# Stepwise mutation of a nanobody against a LuxR-type HTH protein

The target is a bacterial HTH luxR-type domain-containing protein.

Target sequence: MKEWTLSPLEKTCLRWISRGRTVAEIASLEGKSVADIEGYLQRALAALEVRSTEEAIAKANLSEPE

Starting nanobody, numbered sequentially: EVQLVESGGGLVQAGGSLRLSCAASGFTFSKSFMYWYRQAPGKQRVVVASISSSGSADYSNSVKGRFTISRDNAKNTVYLQMNSLKPEDTAVYYCARIELRGGEVTYHWGQGTQVTVSS

Backbone model:
């Protein structure tokens, strides 16, 4: 986080995950392939230095409903 | 099997440049995001650059503007061009592929290549 800023798309993907969406649903919602959504999630996890989407959501403070 | 082989490291004076290469095999390279990590002595391995399957790059703040990640899908190779090197860039540099399963990541690492920047 401190050395790295998530892109808007990476934040959006994590936010959908926090709301219970599957990767397939996110792909449909964002107009992207499943592989791309997986890639954005991977990049977010790498940037936040965590090993799970649950940890990423907590560390990035993305649990808030909108 | 996933194999990642880094090369191009070495000893360089501060202000100098190096270009790292990572030859990849055992997966669909053109569809994968690729990453460069580094591990300084006594510290944890941290990501410094990433590149999407389409070539969109991101960097840590400590290397932004000095390092450039790129890829050549025809050669299954990812590169890290490192300019304006500083002694604090001294580390073993690793090429990585990340796999996401069930909300958890698994890393595939290369052997690493040593970069030493003298003052």
């Amino acid at each position: 986080m401190k050395e790295w800023t998530l892109s808007p798309l990476e934040k959006t993907c994590l936010r959908w995950i926090s709301r219970g969406r599957t990767v397939a649903e996110i792909a449909s919602l964002e107009g992207k392939s499943v592989a791309d959504i997986e890639g954005y999630l991977q990049r977010a996890l790498a940037a936040l230095e965590v090993r799970s989407t649950e940890e990423a959501i907590a560390k990035a403070n993305l649990s808030e409903p909108e | 099997e996933v194999q990642l082989v880094e090369s191009g490291g070495g000893l360089v004076q501060a202000g100098g440049s190096l270009r790292l290469s990572c030859a990849a095999s055992g997966f669909t390279f053109s569809k994968s995001f690729m990453y460069w990590y580094r591990q300084a002595p006594g510290k944890q391995r941290v990501v410094v650059a990433s590149i999407s399957s389409s070539g969109s790059a991101d960097y840590s703040n400590s290397v932004k503007g000095r390092f450039t990640i790129s890829r050549d899908n025809a050669k299954n190779t990812v590169y890290l061009q490192m300019n304006s090197l500083k002694p604090e860039d001294t580390a073993v540099y690793y090429c990585a592929r990340i796999e996401l399963r069930g909300g958890e990541v698994t890393y595939h690492w290369g052997q690493g290549t040593q970069v030493t920047v003298s003052s």

All structures and binding effects below are predicted by computation, not measured in the laboratory.

## Step 1: S53T

S53T seems to help predicted binding and enters the current lead. In CDR2, the serine only grazes target D36, whereas threonine hydrogen-bonds to it. The added methyl group may help orient the hydroxyl toward the carboxylate.

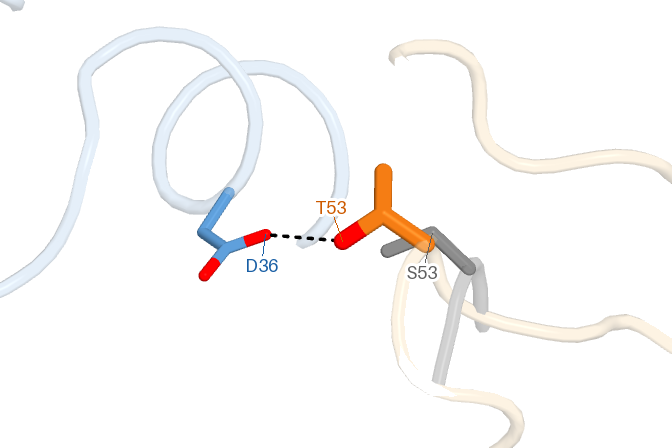
Binder S53T beside target D36, with the old side chain gray, the new one orange and target residues blue. In every panel, a dashed line is a polar contact in that particular model; only those that persist from model to model count as bonds in the text.

## Step 2: E104R

For E104R, the model expects binding to hold about level, and the current lead stays. Both side chains at this CDR3 position merely brush target R51 and S52, which may be why reversing the charge matters little.

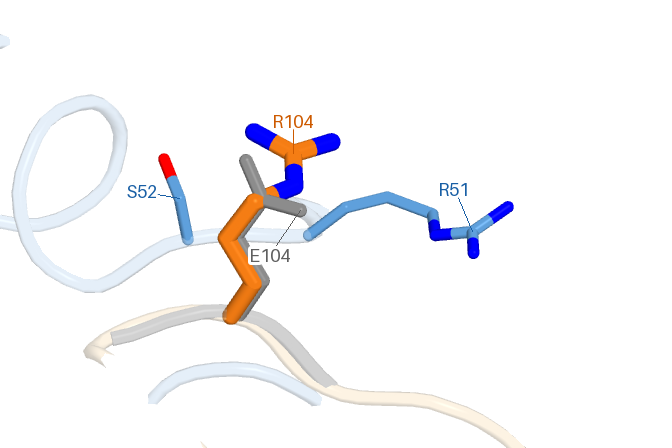
Binder E104R beside target R51 and S52.

## Step 3: F33K

The binder with F33K is a far weaker predicted hit than the current lead and is dropped. The CDR1 phenylalanine rests against target D36, G39, Y40 and R43, while the mutant has no reliable pose. Lysine plausibly sacrifices aromatic packing and puts a positive charge near target R43.

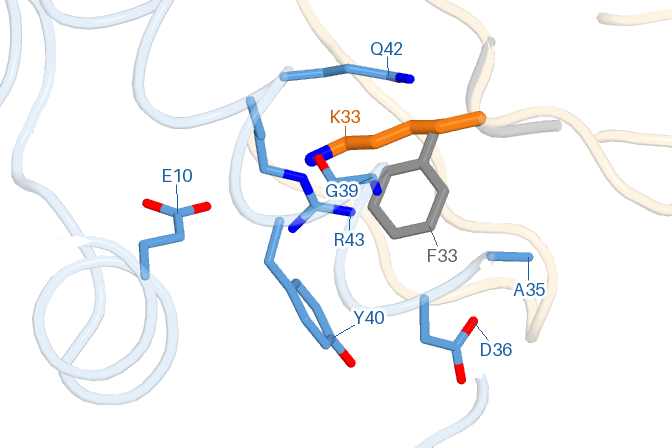
Binder F33K, overlaid on the earlier pose, with target D36, G39, Y40 and R43.

## Step 4: K31W

K31W is predicted to give a much poorer binder and is not kept. This CDR1 lysine makes only glancing contact with target A35, yet the mutant cannot be placed with confidence. So slight a contact does not explain the loss.

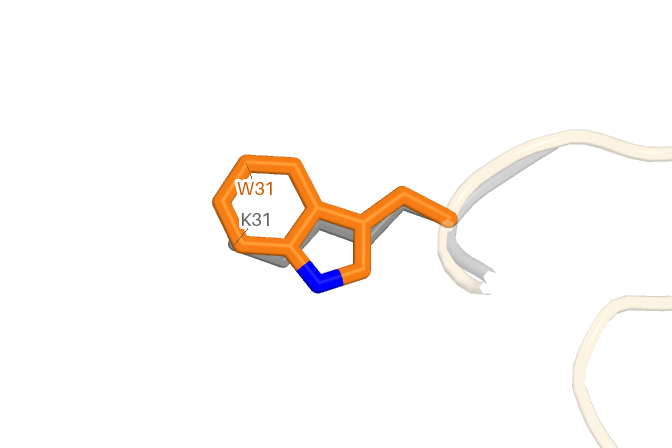
Binder K31W, overlaid on the earlier pose, with no target residue close enough to draw.

## Step 5: S52D+E99V+E104R

With S52D+E99V+E104R, the target is expected to be held more tightly, and all three mutations join the current lead. Binder D52 in CDR2 lightly touches target R43, where serine had no steady contact. In CDR3, V99 grazes target Q42 as glutamate did, and R104 now lies against target S52. Binder F33 loses its packing with target D36, and binder S50 its hydrogen bond to target R43. E104R alone is neutral, so the gain presumably involves the other mutations, but neither is tested separately.

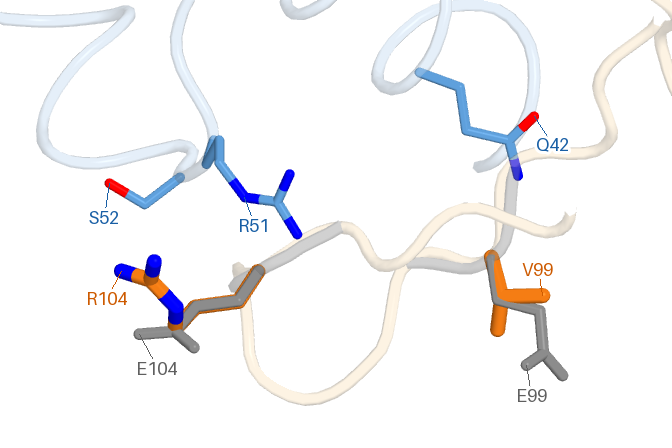
Binder E99V+E104R with target Q42, R51 and S52.

## Step 6: Y35R+S50I+I98L

Y35R+S50I+I98L appears highly detrimental to modelled binding and is discarded. In the current lead, Y35 (CDR1) hydrogen-bonds to target Q42 and the target R43 backbone, S50 (CDR2) sits against target R43, and I98 (CDR3) against target Q42. The mutant yields no trustworthy pose. An arginine beside target R43 could be repelled, but the three effects cannot be separated.

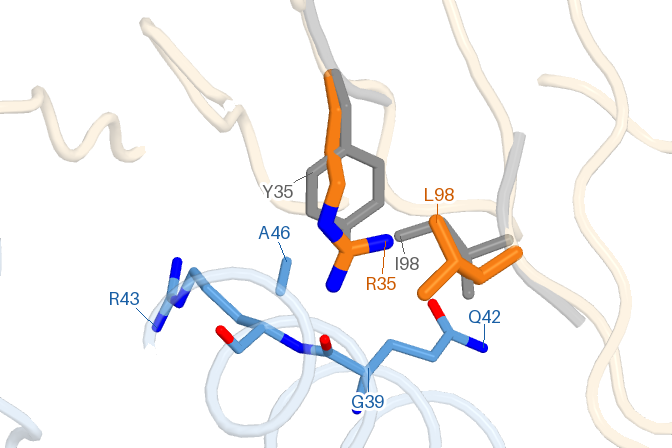
Binder Y35R+I98L, overlaid on the earlier pose, with target G39, Q42, R43 and A46.

## Step 7: F33H+L100Y+G103S

F33H+L100Y+G103S seems to hurt predicted binding severely and is set aside. Binder F33 covers target G39 and Y40. In CDR3, L100 meets target L41, and G103 forms a backbone-to-backbone hydrogen bond with target T53. All three replacements add polarity, but with the mutant's placement uncertain, none can be singled out.

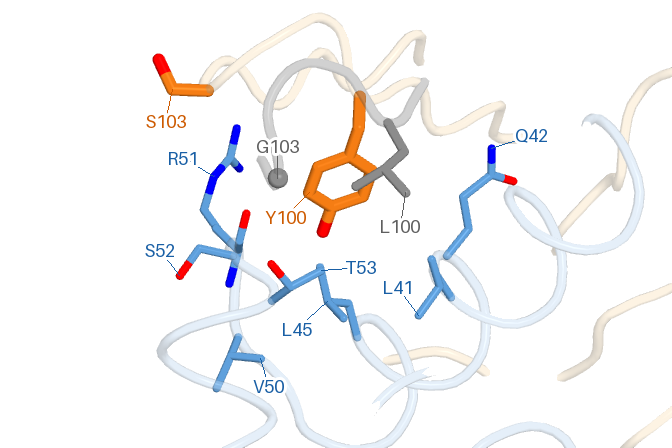
Binder L100Y+G103S, overlaid on the earlier pose, with target L41, Q42, L45 and T53.

## Step 8: G103L

For G103L, the model expects binding to fall, so glycine stays. Leucine keeps the backbone bond to target T53 and adds packing against target I17 and T53. Other contacts form elsewhere, but binder Y35 loses its hydrogen bond to target Q42. The loop may favor a backbone shape that glycine adopts more easily.

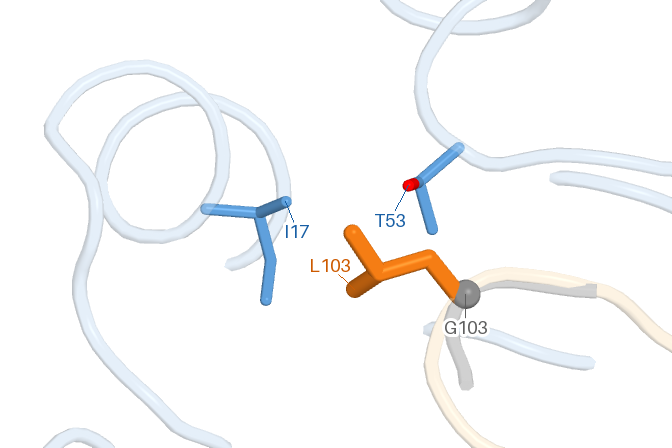
Binder G103L with target I17 and T53.

## Step 9: Y35I+L100Y+Y107F

The binder with Y35I+L100Y+Y107F is a far weaker computed hit and is not retained. Binder Y100 spreads over target E38, L41, Q42, L45 and T53, and binder D58 gains a salt bridge to target R43. However, binder I35 loses the tyrosine's bonds to target Q42 and R43, and F107 in CDR3 leaves target R51 and only skims target A46. These losses plausibly outweigh the gains, though individual contributions are unresolved.

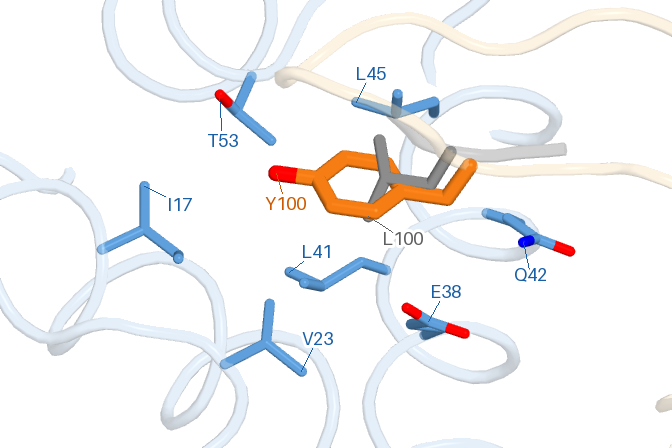
Binder L100Y with target E38, L41, Q42, L45 and T53.

## Step 10: K31R+I98Y+V99F

K31R+I98Y+V99F is predicted to make a much poorer binder and is dropped. Binder K31 and V99 are peripheral, whereas binder I98 engages target Q42 through packing and a backbone hydrogen bond. No dependable pose emerges. Adjacent aromatic rings might crowd CDR3, although K31R may also contribute.

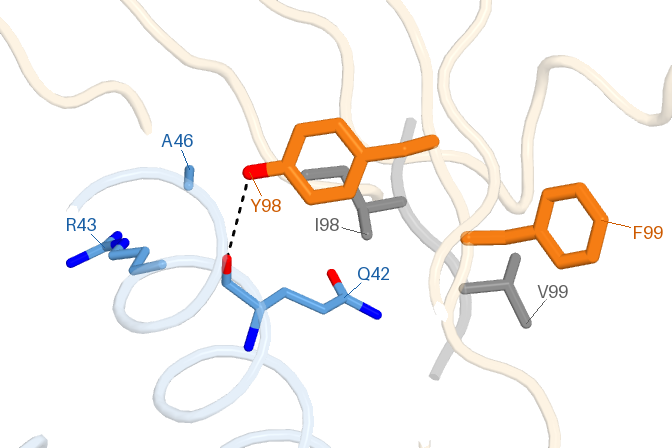
Binder I98Y+V99F with target Q42, R43 and A46.

## Step 11: Y107Q

With Y107Q, the target is expected to be held far more weakly, so tyrosine remains. Glutamine trades packing against target R51 for a hydrogen bond to it. Binder S50 regains its bond to target R43, while binder R104 loses its packing with target S52. A broad ring probably suits target R51 better than a flexible amide does.

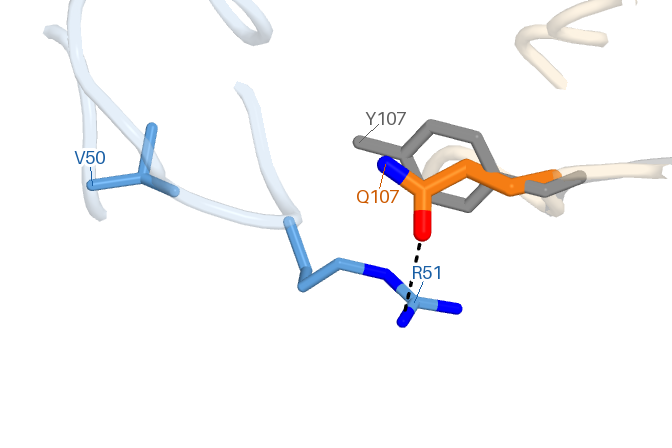
Binder Y107Q with target V50 and R51.

## Step 12: Y59M

Y59M appears beneficial to modelled binding and is carried forward. Either side chain at this CDR2 position scarcely reaches target W4. Nearby, binder S50 switches from packing against target R43 to hydrogen-bonding with it, and the binder S56 backbone bonds to the same arginine. The benefit may therefore be indirect, through a better-seated CDR2.

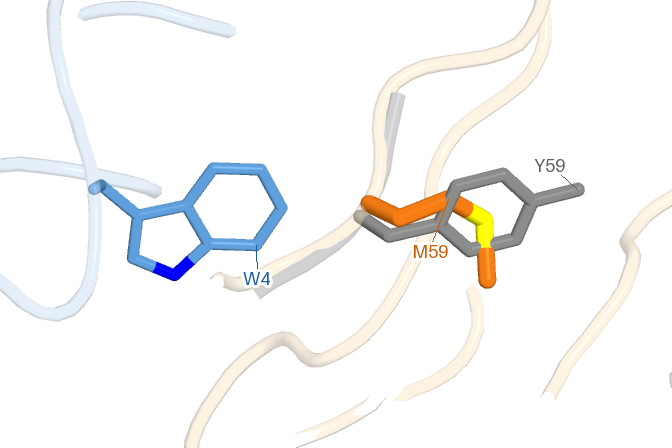
Binder Y59M beside target W4.

## Step 13: S50E+D58W+I98S

S50E+D58W+I98S seems to hurt predicted binding greatly and is discarded. The original binder residues contact target R43, W4 and Q42, respectively, and the mutant cannot be positioned reliably. Glutamate could in principle pair with target R43, but extra bulk in CDR2 and reduced packing in CDR3 may override any attraction.

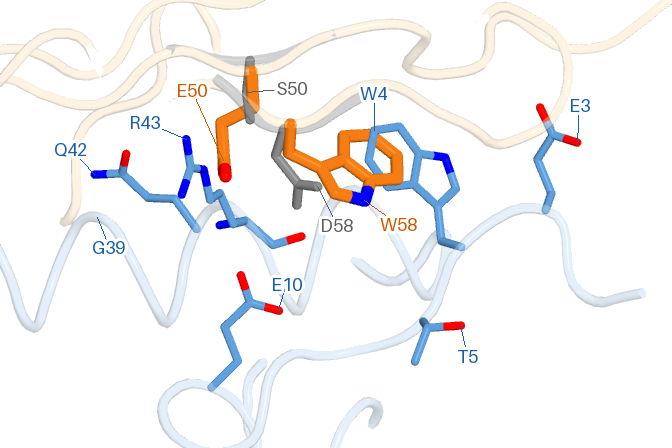
Binder S50E+D58W, overlaid on the earlier pose, with target W4, E10 and R43.

## Step 14: L100D

For L100D, the model expects binding to fall sharply, and leucine is kept. Leucine nestles against target E38 and L41, while the mutant's pose is uncertain. Aspartate probably both removes hydrophobic contact with target L41 and repels target E38.

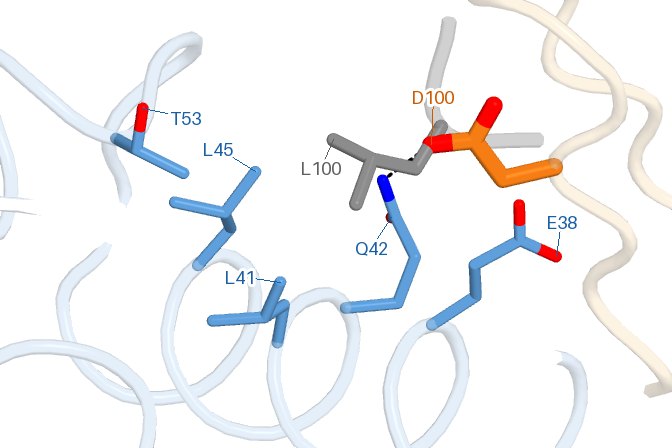
Binder L100D with target E38, L41 and L45.

## Step 15: D58T

The binder with D58T is a weaker predicted hit, leaving the current lead unchanged. Threonine still lies against target W4 and removes a like-charge pairing with target E10. However, binder Y35 loses its bond to target Q42, and framework V47 loses its backbone bond to target W4 and its packing with target A46. Relieving the repulsion apparently does not repay these losses.

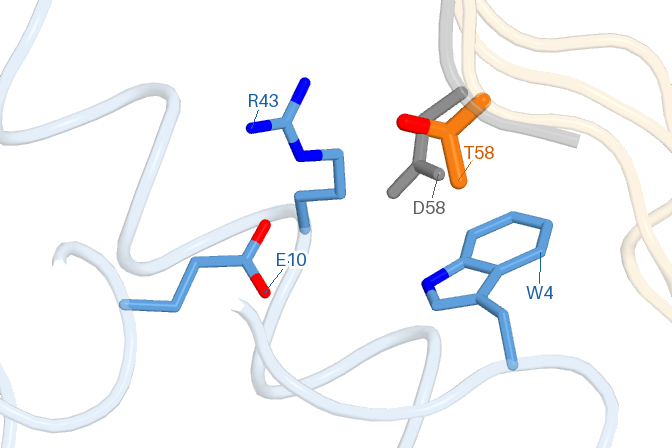
Binder D58T with target W4, E10 and R43.

## Step 16: G103S

G103S is computed to give a poorer binder and is not adopted. Serine preserves the backbone-to-backbone bond with target T53 and bonds to target E54. A further bond to target T53 disappears, as does that between binder S56 and target R43. Since leucine also fares worse here, glycine's backbone freedom may be what matters.

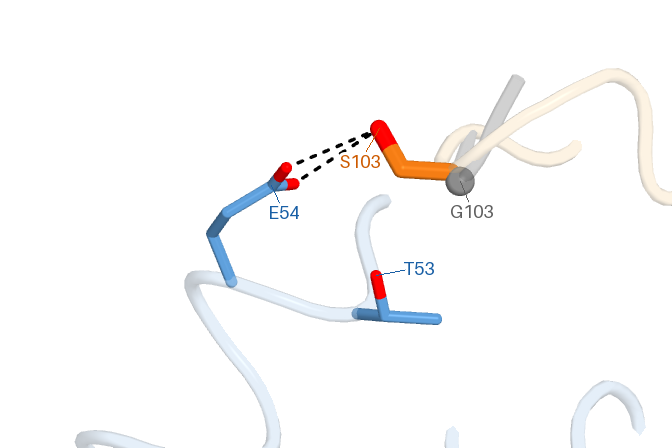
Binder G103S with target T53 and E54.

## Step 17: I98Y

With I98Y, the target is expected to be held much more weakly, so isoleucine stays. Tyrosine contacts target Q42 and A46, but the backbone bond to Q42 is lost. Binder Y35 also loses its bond to target Q42 and its packing with target R43, and binder V47 its bond to target W4. The ring may be too large, displacing its neighbours.

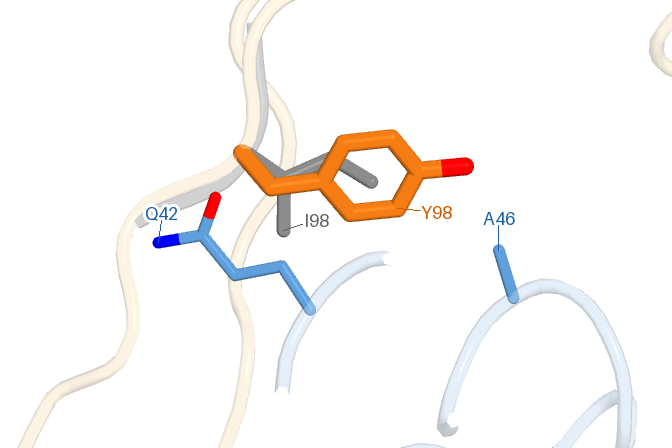
Binder I98Y with target Q42 and A46.

## Final design

The best design carries S52D+S53T+Y59M+E99V+E104R. It has a confidently modelled interface and is predicted to bind far better than the start.

Final sequence: EVQLVESGGGLVQAGGSLRLSCAASGFTFSKSFMYWYRQAPGKQRVVVASIDTSGSADMSNSVKGRFTISRDNAKNTVYLQMNSLKPEDTAVYYCARIVLRGGRVTYHWGQGTQVTVSS

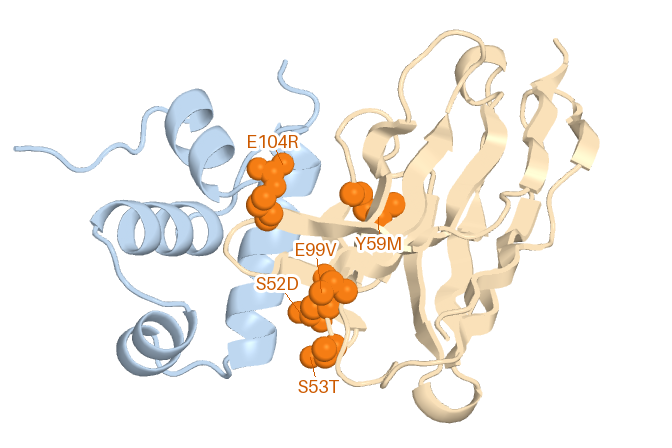
The final complex, with the target pale blue, the binder pale orange and side chains that differ from the start as orange spheres.

## What the predictions favor

Along the target helix spanning E38 to A46, the predictions favor aromatic binder residues F33 and Y35 alongside aliphatic I98 and L100. Small S50 and the S56 backbone in CDR2 supply hydrogen bonds to target R43. On one flank, CDR3 holds target R51 through the aromatic Y107 and the backbone and side chain of V105, and target T53 through G103. On the other, framework V47 and polar S60, N61 and S62 engage target K2 to W4, although these positions and binder V105 are untested.

Predicted gains come from positions with little initial contact: S53T, Y59M and the combined S52D+E99V+E104R. The bond that S53T introduces to target D36 is not among the final contacts.

The predictions disfavor lysine at binder position 33, aspartate at 100, bulky rings at 31 and 98, threonine at 58, glutamine at 107, and leucine or serine at 103. Added contacts tend not to help when existing hydrogen bonds to target Q42 and R43 are lost along with the packing around them.